The site on this dynein light chain from Digenea posed a problem of mixed chemistry. Its helices and adjoining loops set leucine and aromatic side chains among acidic, basic and small polar ones, so a binder had to cover nonpolar surface without leaving nearby charges buried and unpaired.

Target sequence: MLQESNQKEYLQSDMNGQMRRTVLELCGEAFRLFRVEKDIASYVREGMRTQYPGIWHCIVGEKFGSAVSYESNTFINFYFDRYGILLFKAG

Starting binder, a nanobody (VHH): QVQLVESGGGLVQAGGSLRLSCAASGSISSFAKVGWYRQAPGKQREVVATSFTGMLPGYADSVKGRFTISRDNDKNTVDLQMNNLKPEDTADYYCRAARGPGAYSGNNYWGQGTQVTVSS

Modelled complex:
Amino acid sequence: MLQESNQKEYLQSDMNGQMRRTVLELCGEAFRLFRVEKDIASYVREGMRTQYPGIWHCIVGEKFGSAVSYESNTFINFYFDRYGILLFKAG
Amino acid sequence: QVQLVESGGGLVQAGGSLRLSCAASGSISSFAKVGWYRQAPGKQREVVATSFTGMLPGYADSVKGRFTISRDNDKNTVDLQMNNLKPEDTADYYCRAARGPGAYSGNNYWGQGTQVTVSS
Repeated sequence: MLQESNQKEYLQSDMNGQMRRTVLELCGEAFRLFRVEKDIASYVREGMRTQYPGIWHCIVGEKFGSAVSYESNTFINFYFDRYGILLFKAG
Repeated sequence: QVQLVESGGGLVQAGGSLRLSCAASGSISSFAKVGWYRQAPGKQREVVATSFTGMLPGYADSVKGRFTISRDNDKNTVDLQMNNLKPEDTADYYCRAARGPGAYSGNNYWGQGTQVTVSS
């Protein structure tokens, strides 16, 4: 766990700092612009695809387990507010 | 380098309407993401509305139902129709654009802004 104070912190990532900053900006916008988890996930996914070409996947929800294969340096799984966010490139 | 130029700002009474336009130096269709942001005095810049190719538009809760973002291919602009304006909508409004995926990645472009003042 990257931060344990309320179970809403980073859990895992192999992204570099610039990519993580991009993810945080997209998430901040998404939660301001949309309320449904599917729309939030779509926004983040399309935003990543704009910056980093490839096939991206994003899951947003309050509680879920996951196991995925992904390209090196493209994975993040963390909490933003009370939502878990899983984002990675695989394709 | 891409230039974005906003227009359409001004002074309007509460309940009124304004239409903002953002023109790009290249074709507006080359941008996968376009958005409108605003900054009120003493506050951080915040997203208001976005248009992503392949998605329905997104709107901040404070403007949902009152503002509409659209692309105007005839005028080569991205427009923000603002209806039922409120004093709290007073801000500098900025256009932001990013090119689509494919051969180009990365650059986000900002306009210089247009001032909207809503009097009570």

Every structure and every effect on binding described here was computed, and none was measured. Each mutant was made from the parent, the best design so far, and its substitutions were carried forward only if it improved on that parent. Numbering is sequential along each chain and follows no antibody scheme.

## Mutant 1: positions 50, 59, 96 and 106

The binder bearing Thr50 to Phe and Tyr59 to Trp in CDR2, with Arg96 to Ser and Gly106 to Tyr in CDR3, was predicted to underperform the parent. In the parent, binder Thr50 lay against target Leu33 and Tyr43, Tyr59 shared a backbone hydrogen bond with target Leu33, and Arg96 formed salt bridges with target Glu25 and Glu29.

The mutant docked differently. Phe50 rested on target Lys8 and Glu9, Trp59 grazed target Ser5 and Asn6, and neither Ser96 nor Tyr106 held a contact. Added bulk and lost charge may have disfavored the original pose, but no substitution could be singled out.

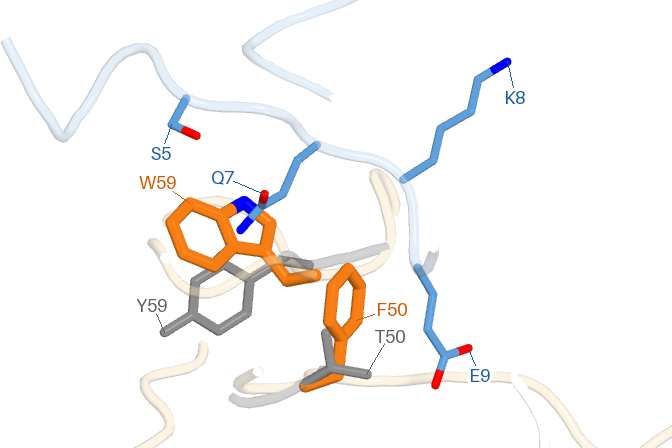
Thr50 to Phe and Tyr59 to Trp, with the parent laid onto the new pose, showing old side chains in gray, new ones in orange and target Ser5, Gln7, Lys8 and Glu9 in blue. Each close-up shows one of several predicted models, with close polar atoms joined by dashes; some don't hold up in repeat predictions, and the text doesn't count them.

## Mutant 2: position 105

Set against the parent, the CDR3 mutant Ser105 to Val was expected to bind about equally well. Serine had brushed target Gln51, whereas valine leaned on target Tyr52. Meanwhile, binder Glu46 stopped packing against target Arg32, a loss that may have offset the new contact.

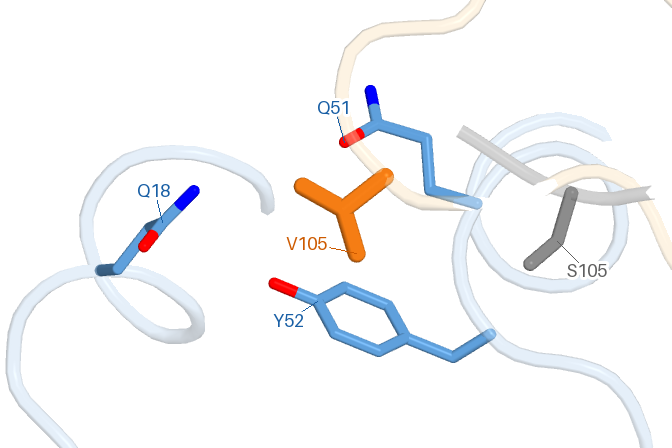
Ser105 to Val, with the parent laid onto the new pose, and target Gln18, Gln51 and Tyr52.

## Mutant 3: positions 96 and 105

For Arg96 to Asn with Ser105 to Arg, predicted binding was up, and this mutant became the parent. The contacts did not explain the gain. Neither new CDR3 side chain engaged the target consistently, and the salt bridges from position 96 to target Glu25 and Glu29 disappeared. Binder Lys33 also lost its hydrogen bond to target Tyr43, and binder Glu46 its packing against target Arg32.

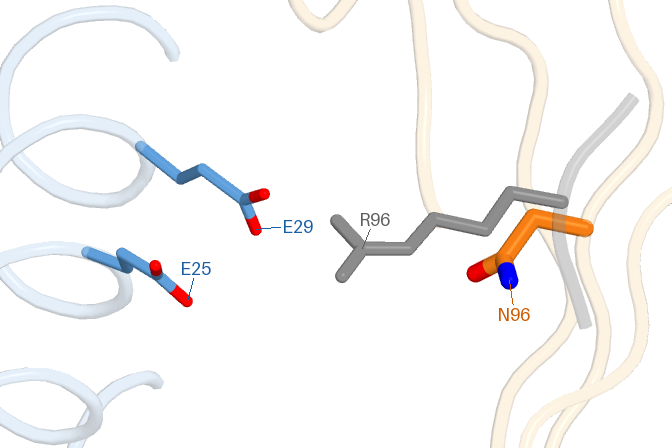
Arg96 to Asn, with target Glu25 and Glu29.

## Mutant 4: position 98

The binder bearing Ala98 to Ile in CDR3 performed like the parent in the prediction. Isoleucine, like alanine, only skimmed target Thr50, so its extra nonpolar surface apparently found little to cover.

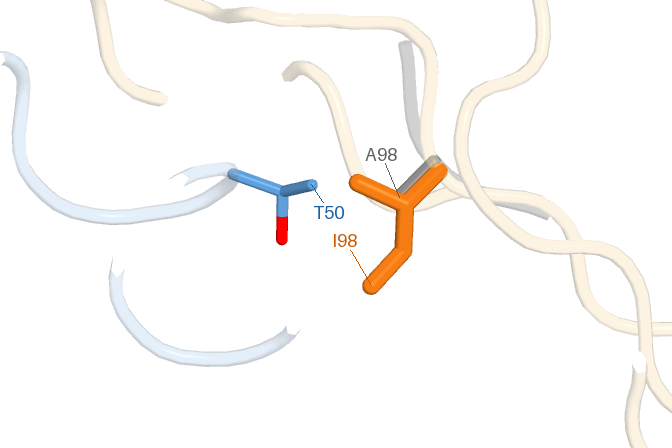
Ala98 to Ile, with target Thr50.

## Mutant 5: positions 50, 52, 96 and 98

Compared with the parent, the mutant combining Thr50 to Ile, Phe52 to Ile, Asn96 to Arg and Ala98 to Ile was predicted to bind tighter, and it was carried forward. In CDR2, Ile50 kept threonine's partners, target Leu33 and Tyr43, which plausibly suited a wholly nonpolar side chain. Ile52 stayed on target Tyr43 and Glu46 but exchanged target Gly47 for Thr50, while Ile98 lightly touched target Thr50 and Gln51.

The restored Arg96 paired again with target Glu25 and Glu29. Binder Lys33 recovered its hydrogen bond to target Tyr43, and binder Met55 reached target Asp39. Better packing and charge pairing may both have contributed, but their effects were not separated.

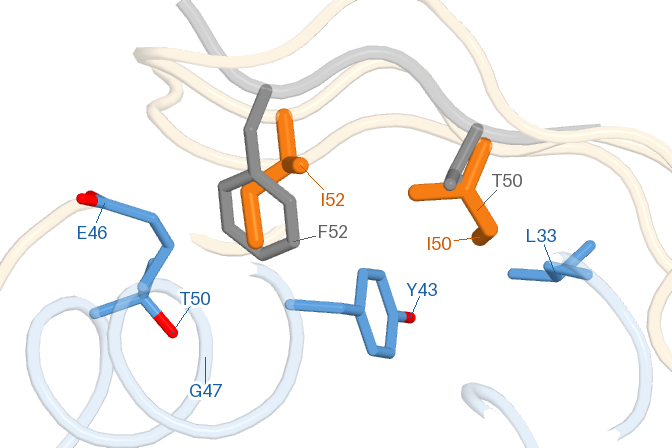
Phe52 to Ile and Thr50 to Ile, with target Leu33, Tyr43, Glu46, Gly47 and Thr50.

## Mutant 6: position 100

The call for Gly100 to Arg in CDR3 was that predicted binding fell sharply. Both residues made only glancing contact with target Thr50, which left the drop unexplained. Glycine permits backbone angles that other residues resist, and the loop may have needed that freedom.

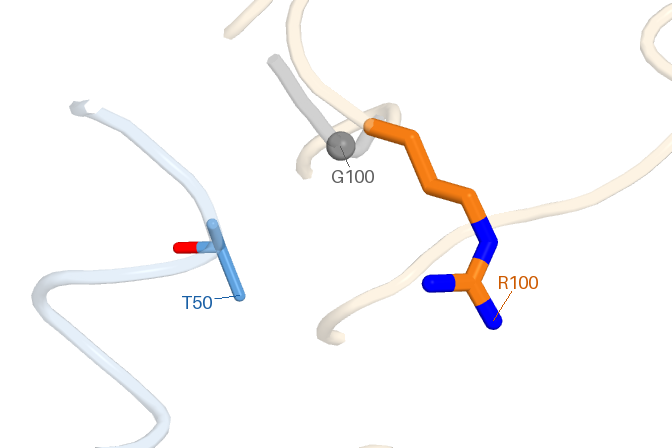
Gly100 to Arg, with target Thr50.

## Mutant 7: position 59

The binder bearing Tyr59 to Arg in CDR2 was computed to perform much like the parent. Either side chain sat at the fringe of target Arg32 and Leu33, suggesting a tolerant position. Binder Ile98 settled against target Thr50 without evident benefit.

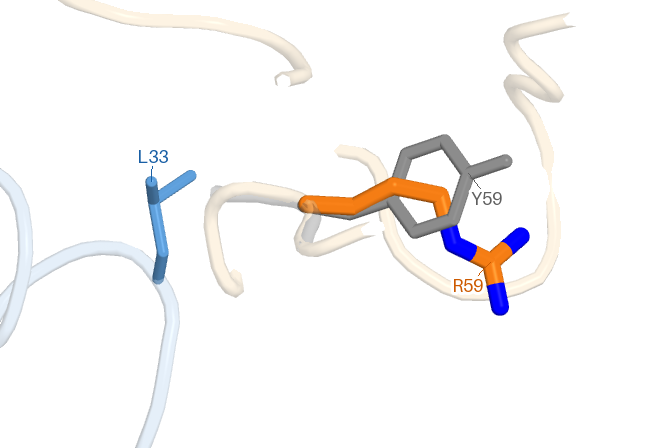
Tyr59 to Arg, with target Leu33.

## Mutant 8: positions 32, 55, 96 and 98

Relative to the parent, the mutant with Ala32 to Val, Met55 to Leu, Arg96 to Tyr and Ile98 to Leu was expected to bind far more weakly. It could not be placed reliably on the target, so its contacts were unknown.

In the parent, Ala32 in CDR1 rested on target Thr50, and Met55 in CDR2 stretched across target Phe34, Asp39, Ser42, Tyr43 and Glu46. Branched replacements might have fitted these surfaces poorly, and tyrosine could not reproduce the salt bridges of Arg96. Any of the substitutions could have contributed.

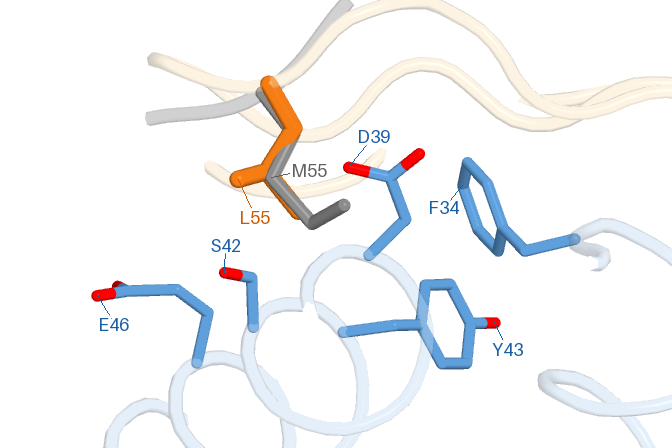
Met55 to Leu, with target Phe34, Asp39, Ser42, Tyr43 and Glu46.

## Mutant 9: position 107

For Asn107 to Asp in CDR3, modelled binding was flat. Asparagine had hydrogen-bonded to the backbone of target Thr50, while aspartate, which lacks the donor amide, found no lasting partner. That bond apparently added little.

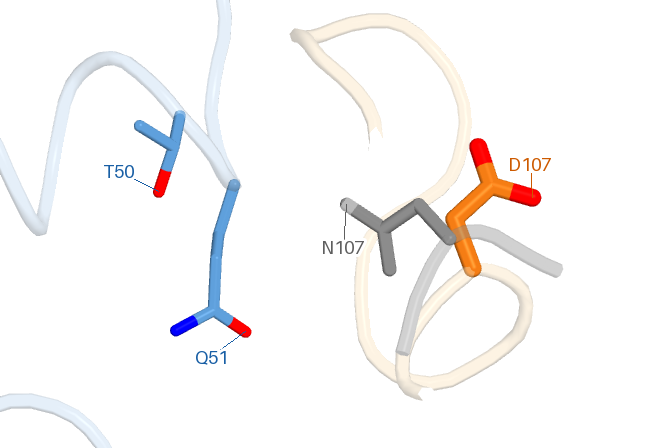
Asn107 to Asp, with target Thr50 and Gln51.

## Mutant 10: positions 55, 98, 99 and 107

The binder bearing Met55 to Trp, Ile98 to Leu, Arg99 to Tyr and Asn107 to Gly was predicted to underperform the parent by a wide margin. No dependable binding arrangement emerged. Ile98 and Arg99 had been peripheral, and the Asn107 hydrogen bond had seemed dispensable. A rigid indole replacing flexible Met55 against the target helix was therefore a plausible cause, though an unproven one.

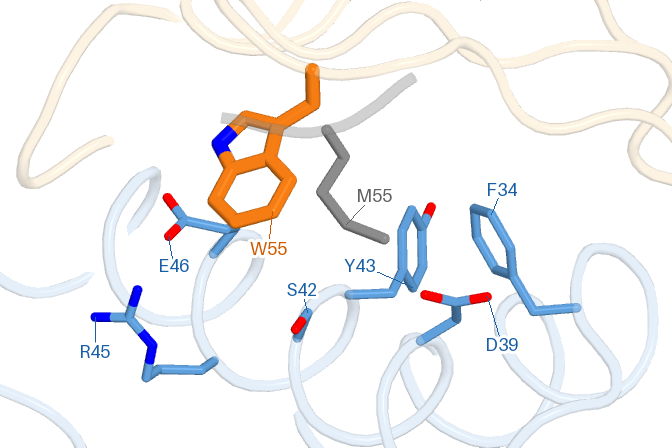
Met55 to Trp, with the mutant laid onto the parent's pose, and target Phe34, Asp39, Ser42, Tyr43, Arg45 and Glu46.

## Mutant 11: position 33

Against the parent, the CDR1 mutant Lys33 to Arg came out weaker in predicted binding. Lysine had formed a salt bridge with target Glu29 and a hydrogen bond with target Tyr43. Arginine instead hydrogen-bonded to target Gln51, and binder Ile52 slipped off target Thr50. Positive charge alone seemed insufficient, perhaps because the broad guanidinium group could not sit where lysine's compact amine had.

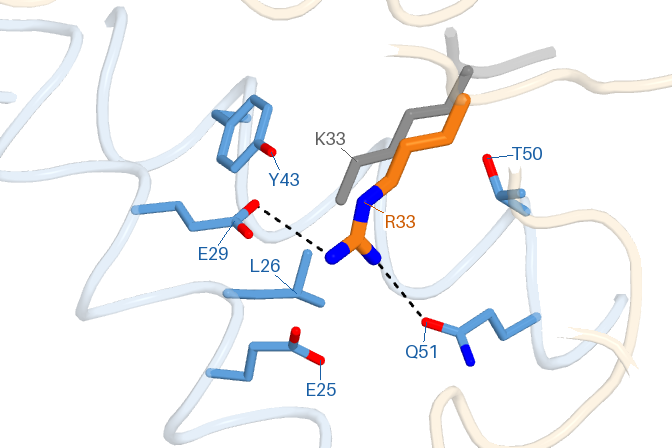
Lys33 to Arg, with target Glu25, Leu26, Glu29, Tyr43, Thr50 and Gln51.

## Mutant 12: positions 55 and 59

With Met55 to Asn and Tyr59 to Leu, computed binding was down steeply. Asn55 hydrogen-bonded to target Ser42 and still met target Glu46, but gave up methionine's packing on target Phe34, Asp39 and Tyr43. Leu59 remained as marginal as tyrosine. Binder Lys64 gained a hydrogen bond to the backbone of target Leu33, while Lys33 lost its bond to target Tyr43 and Ile52 its contact with target Thr50.

Since position 59 had tolerated arginine, the loss of methionine's long nonpolar chain was the likelier cause.

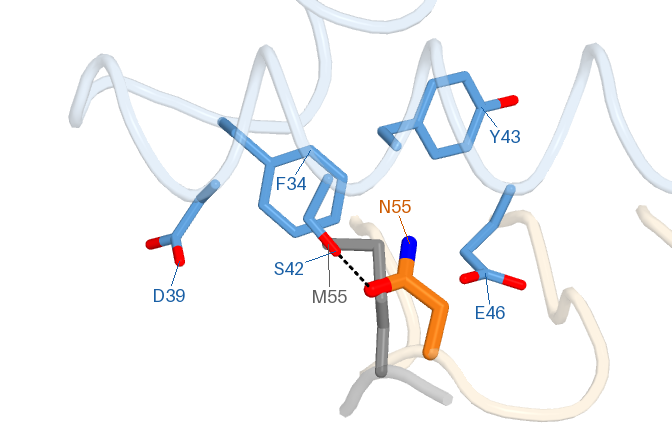
Met55 to Asn, with target Phe34, Asp39, Ser42, Tyr43 and Glu46.

## Mutant 13: positions 32 and 53

The binder bearing Ala32 to Thr and Thr53 to Lys fell far short of the parent in the prediction. Thr32 only grazed target Thr50, where alanine had packed. In CDR2, Lys53 lost threonine's faint contact with target Glu46. Binder Ile52 and Met55 also drew away from target Thr50 and Asp39, respectively, suggesting that the larger residues had unsettled the neighboring packing.

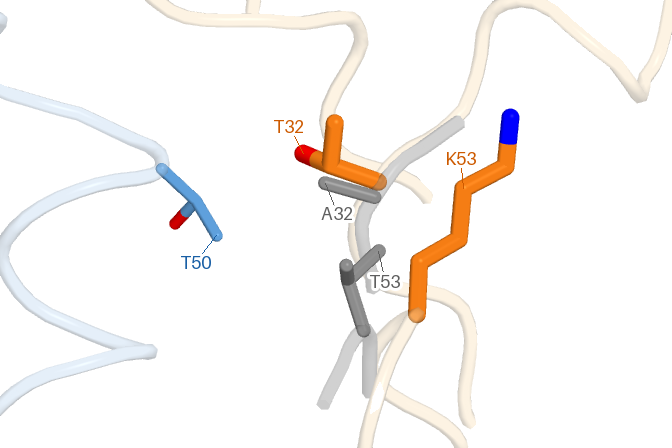
Ala32 to Thr and Thr53 to Lys, with target Thr50.

## Mutant 14: position 99

Versus the parent, the CDR3 mutant Arg99 to Tyr was expected to bind tighter, and it took the parent's place. Tyrosine, like arginine, hardly reached target Thr50. However, binder Ile98 and Arg105 now packed against that threonine as Ile52 left it, and Arg105 hydrogen-bonded to the backbone of target Arg49. The benefit thus appeared indirect, possibly arising from a better-seated CDR3.

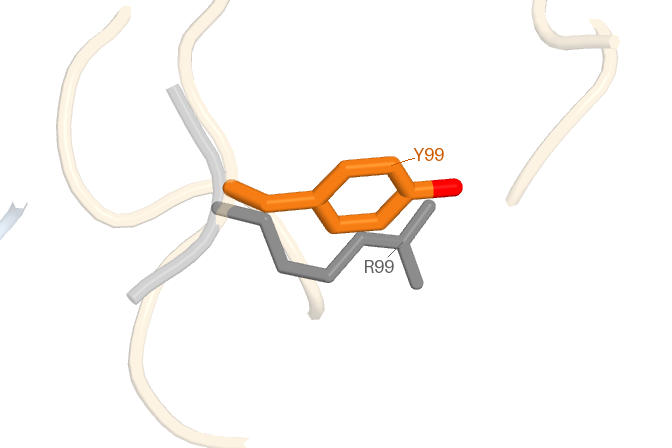
Arg99 to Tyr, with no target residue near enough to be drawn.

## Mutant 15: position 32

The call for Ala32 to Thr alone was that predicted binding went down. Alanine's packing on target Thr50 gave way to a hydrogen bond, and binder Arg105 lost its packing on the same residue. The new bond apparently did not repay the cost of fitting a branched, polar side chain there.

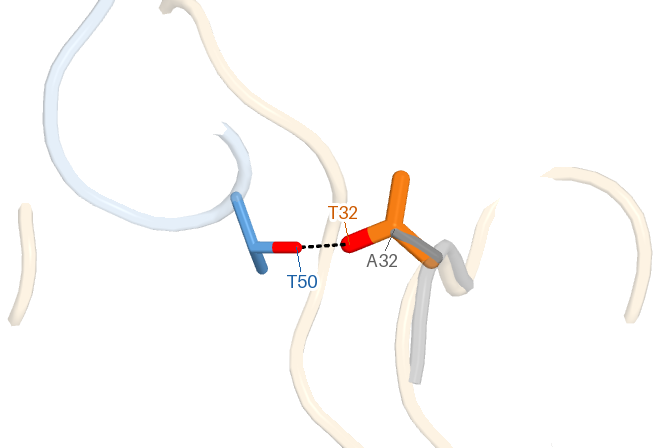
Ala32 to Thr, with target Thr50.

## Mutant 16: position 98

The binder bearing Ile98 to Thr was modelled as roughly matching the parent. Threonine preserved the packing against target Thr50, although binder Arg105 no longer shared in it. As in mutant 4, side-chain size at position 98 seemed to matter little.

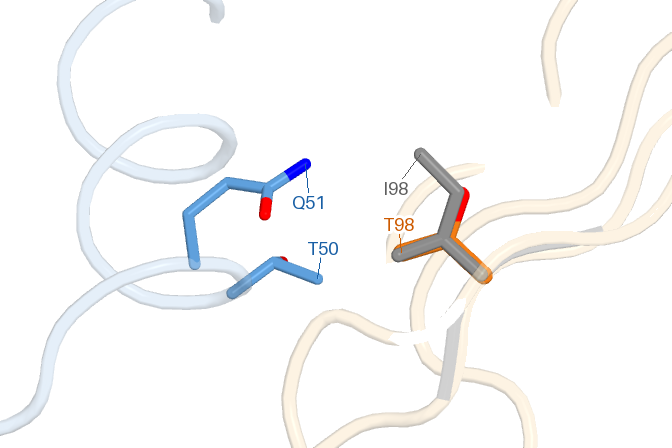
Ile98 to Thr, with target Thr50 and Gln51.

## Mutant 17: positions 53, 98, 99 and 105

Beside the parent, the mutant with Thr53 to Arg, Ile98 to Ala, Tyr99 to Arg and Arg105 to Ser was predicted to bind much more weakly. Arg105 had bonded to the backbone of target Arg49 and lain along target Thr50, Gln51, Tyr52 and Pro53, and serine kept none of this. Ala98 merely brushed target Thr50, while binder positions 53 and 99 stayed peripheral. Undoing the CDR3 contacts probably hurt, but Arg53 could also have contributed.

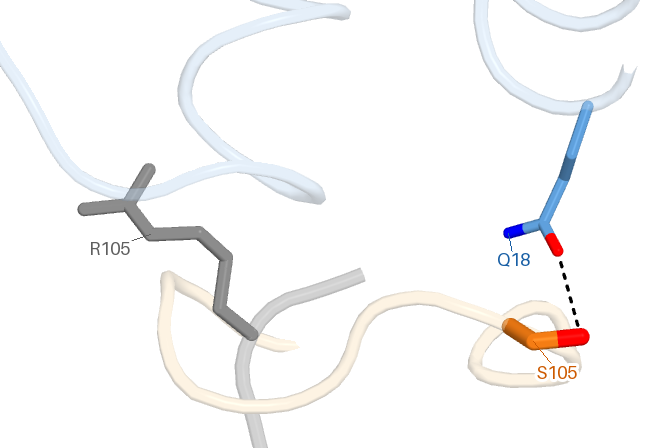
Arg105 to Ser, with the parent laid onto the new pose, and target Gln18.

## What the predictions favored

The best design was mutant 14, which had a confidently modelled interface and far better predicted binding than the starting nanobody. It carried Thr50 to Ile, Phe52 to Ile, Ala98 to Ile, Arg99 to Tyr and Ser105 to Arg.

Its sequence: QVQLVESGGGLVQAGGSLRLSCAASGSISSFAKVGWYRQAPGKQREVVAISITGMLPGYADSVKGRFTISRDNDKNTVDLQMNNLKPEDTADYYCRAIYGPGAYRGNNYWGQGTQVTVSS

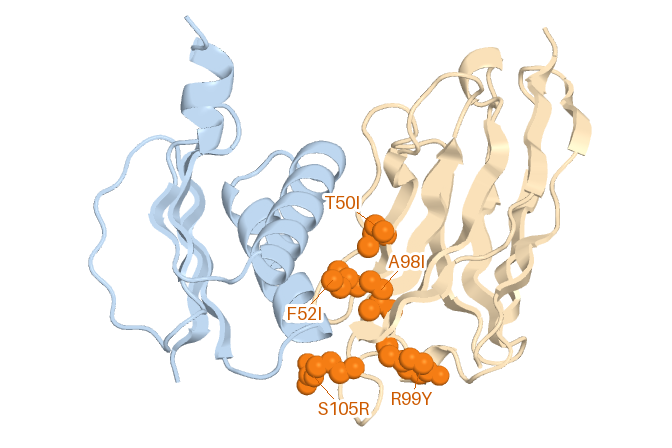
The whole final complex, with the target in pale blue, the binder in pale orange and the side chains that differ from the start as orange spheres.

The predictions favored nonpolar packing around target Leu33 and Tyr43, supplied by binder Val47, Ile50, Ile52 and Met55. Position 55 appeared to want a long, flexible side chain: every mutant lacking methionine fared much worse, although each carried other substitutions.

Polar partners flanked this patch. Binder Lys33 and Arg96 met target Glu29, with Arg96 also reaching target Glu25. Lysine was preferred to arginine at 33, whereas the case for Arg96 was less firm, since one improved mutant lacked it. In the framework, Tyr37 hydrogen-bonded to target Glu29 and Asp61 paired with target Arg35, but neither was varied.

Around target Thr50, the predictions favored a small alanine at binder position 32, glycine at 100, tyrosine at 99 and probably a long arginine at 105. Positions 59, 98 and 107 tolerated the single substitutions tried. The changes to avoid, on this computed evidence, were threonine at 32, arginine at 33 or 100 and, less certainly, long basic residues at 53 or replacement of Met55, even by a residue offering a new hydrogen bond.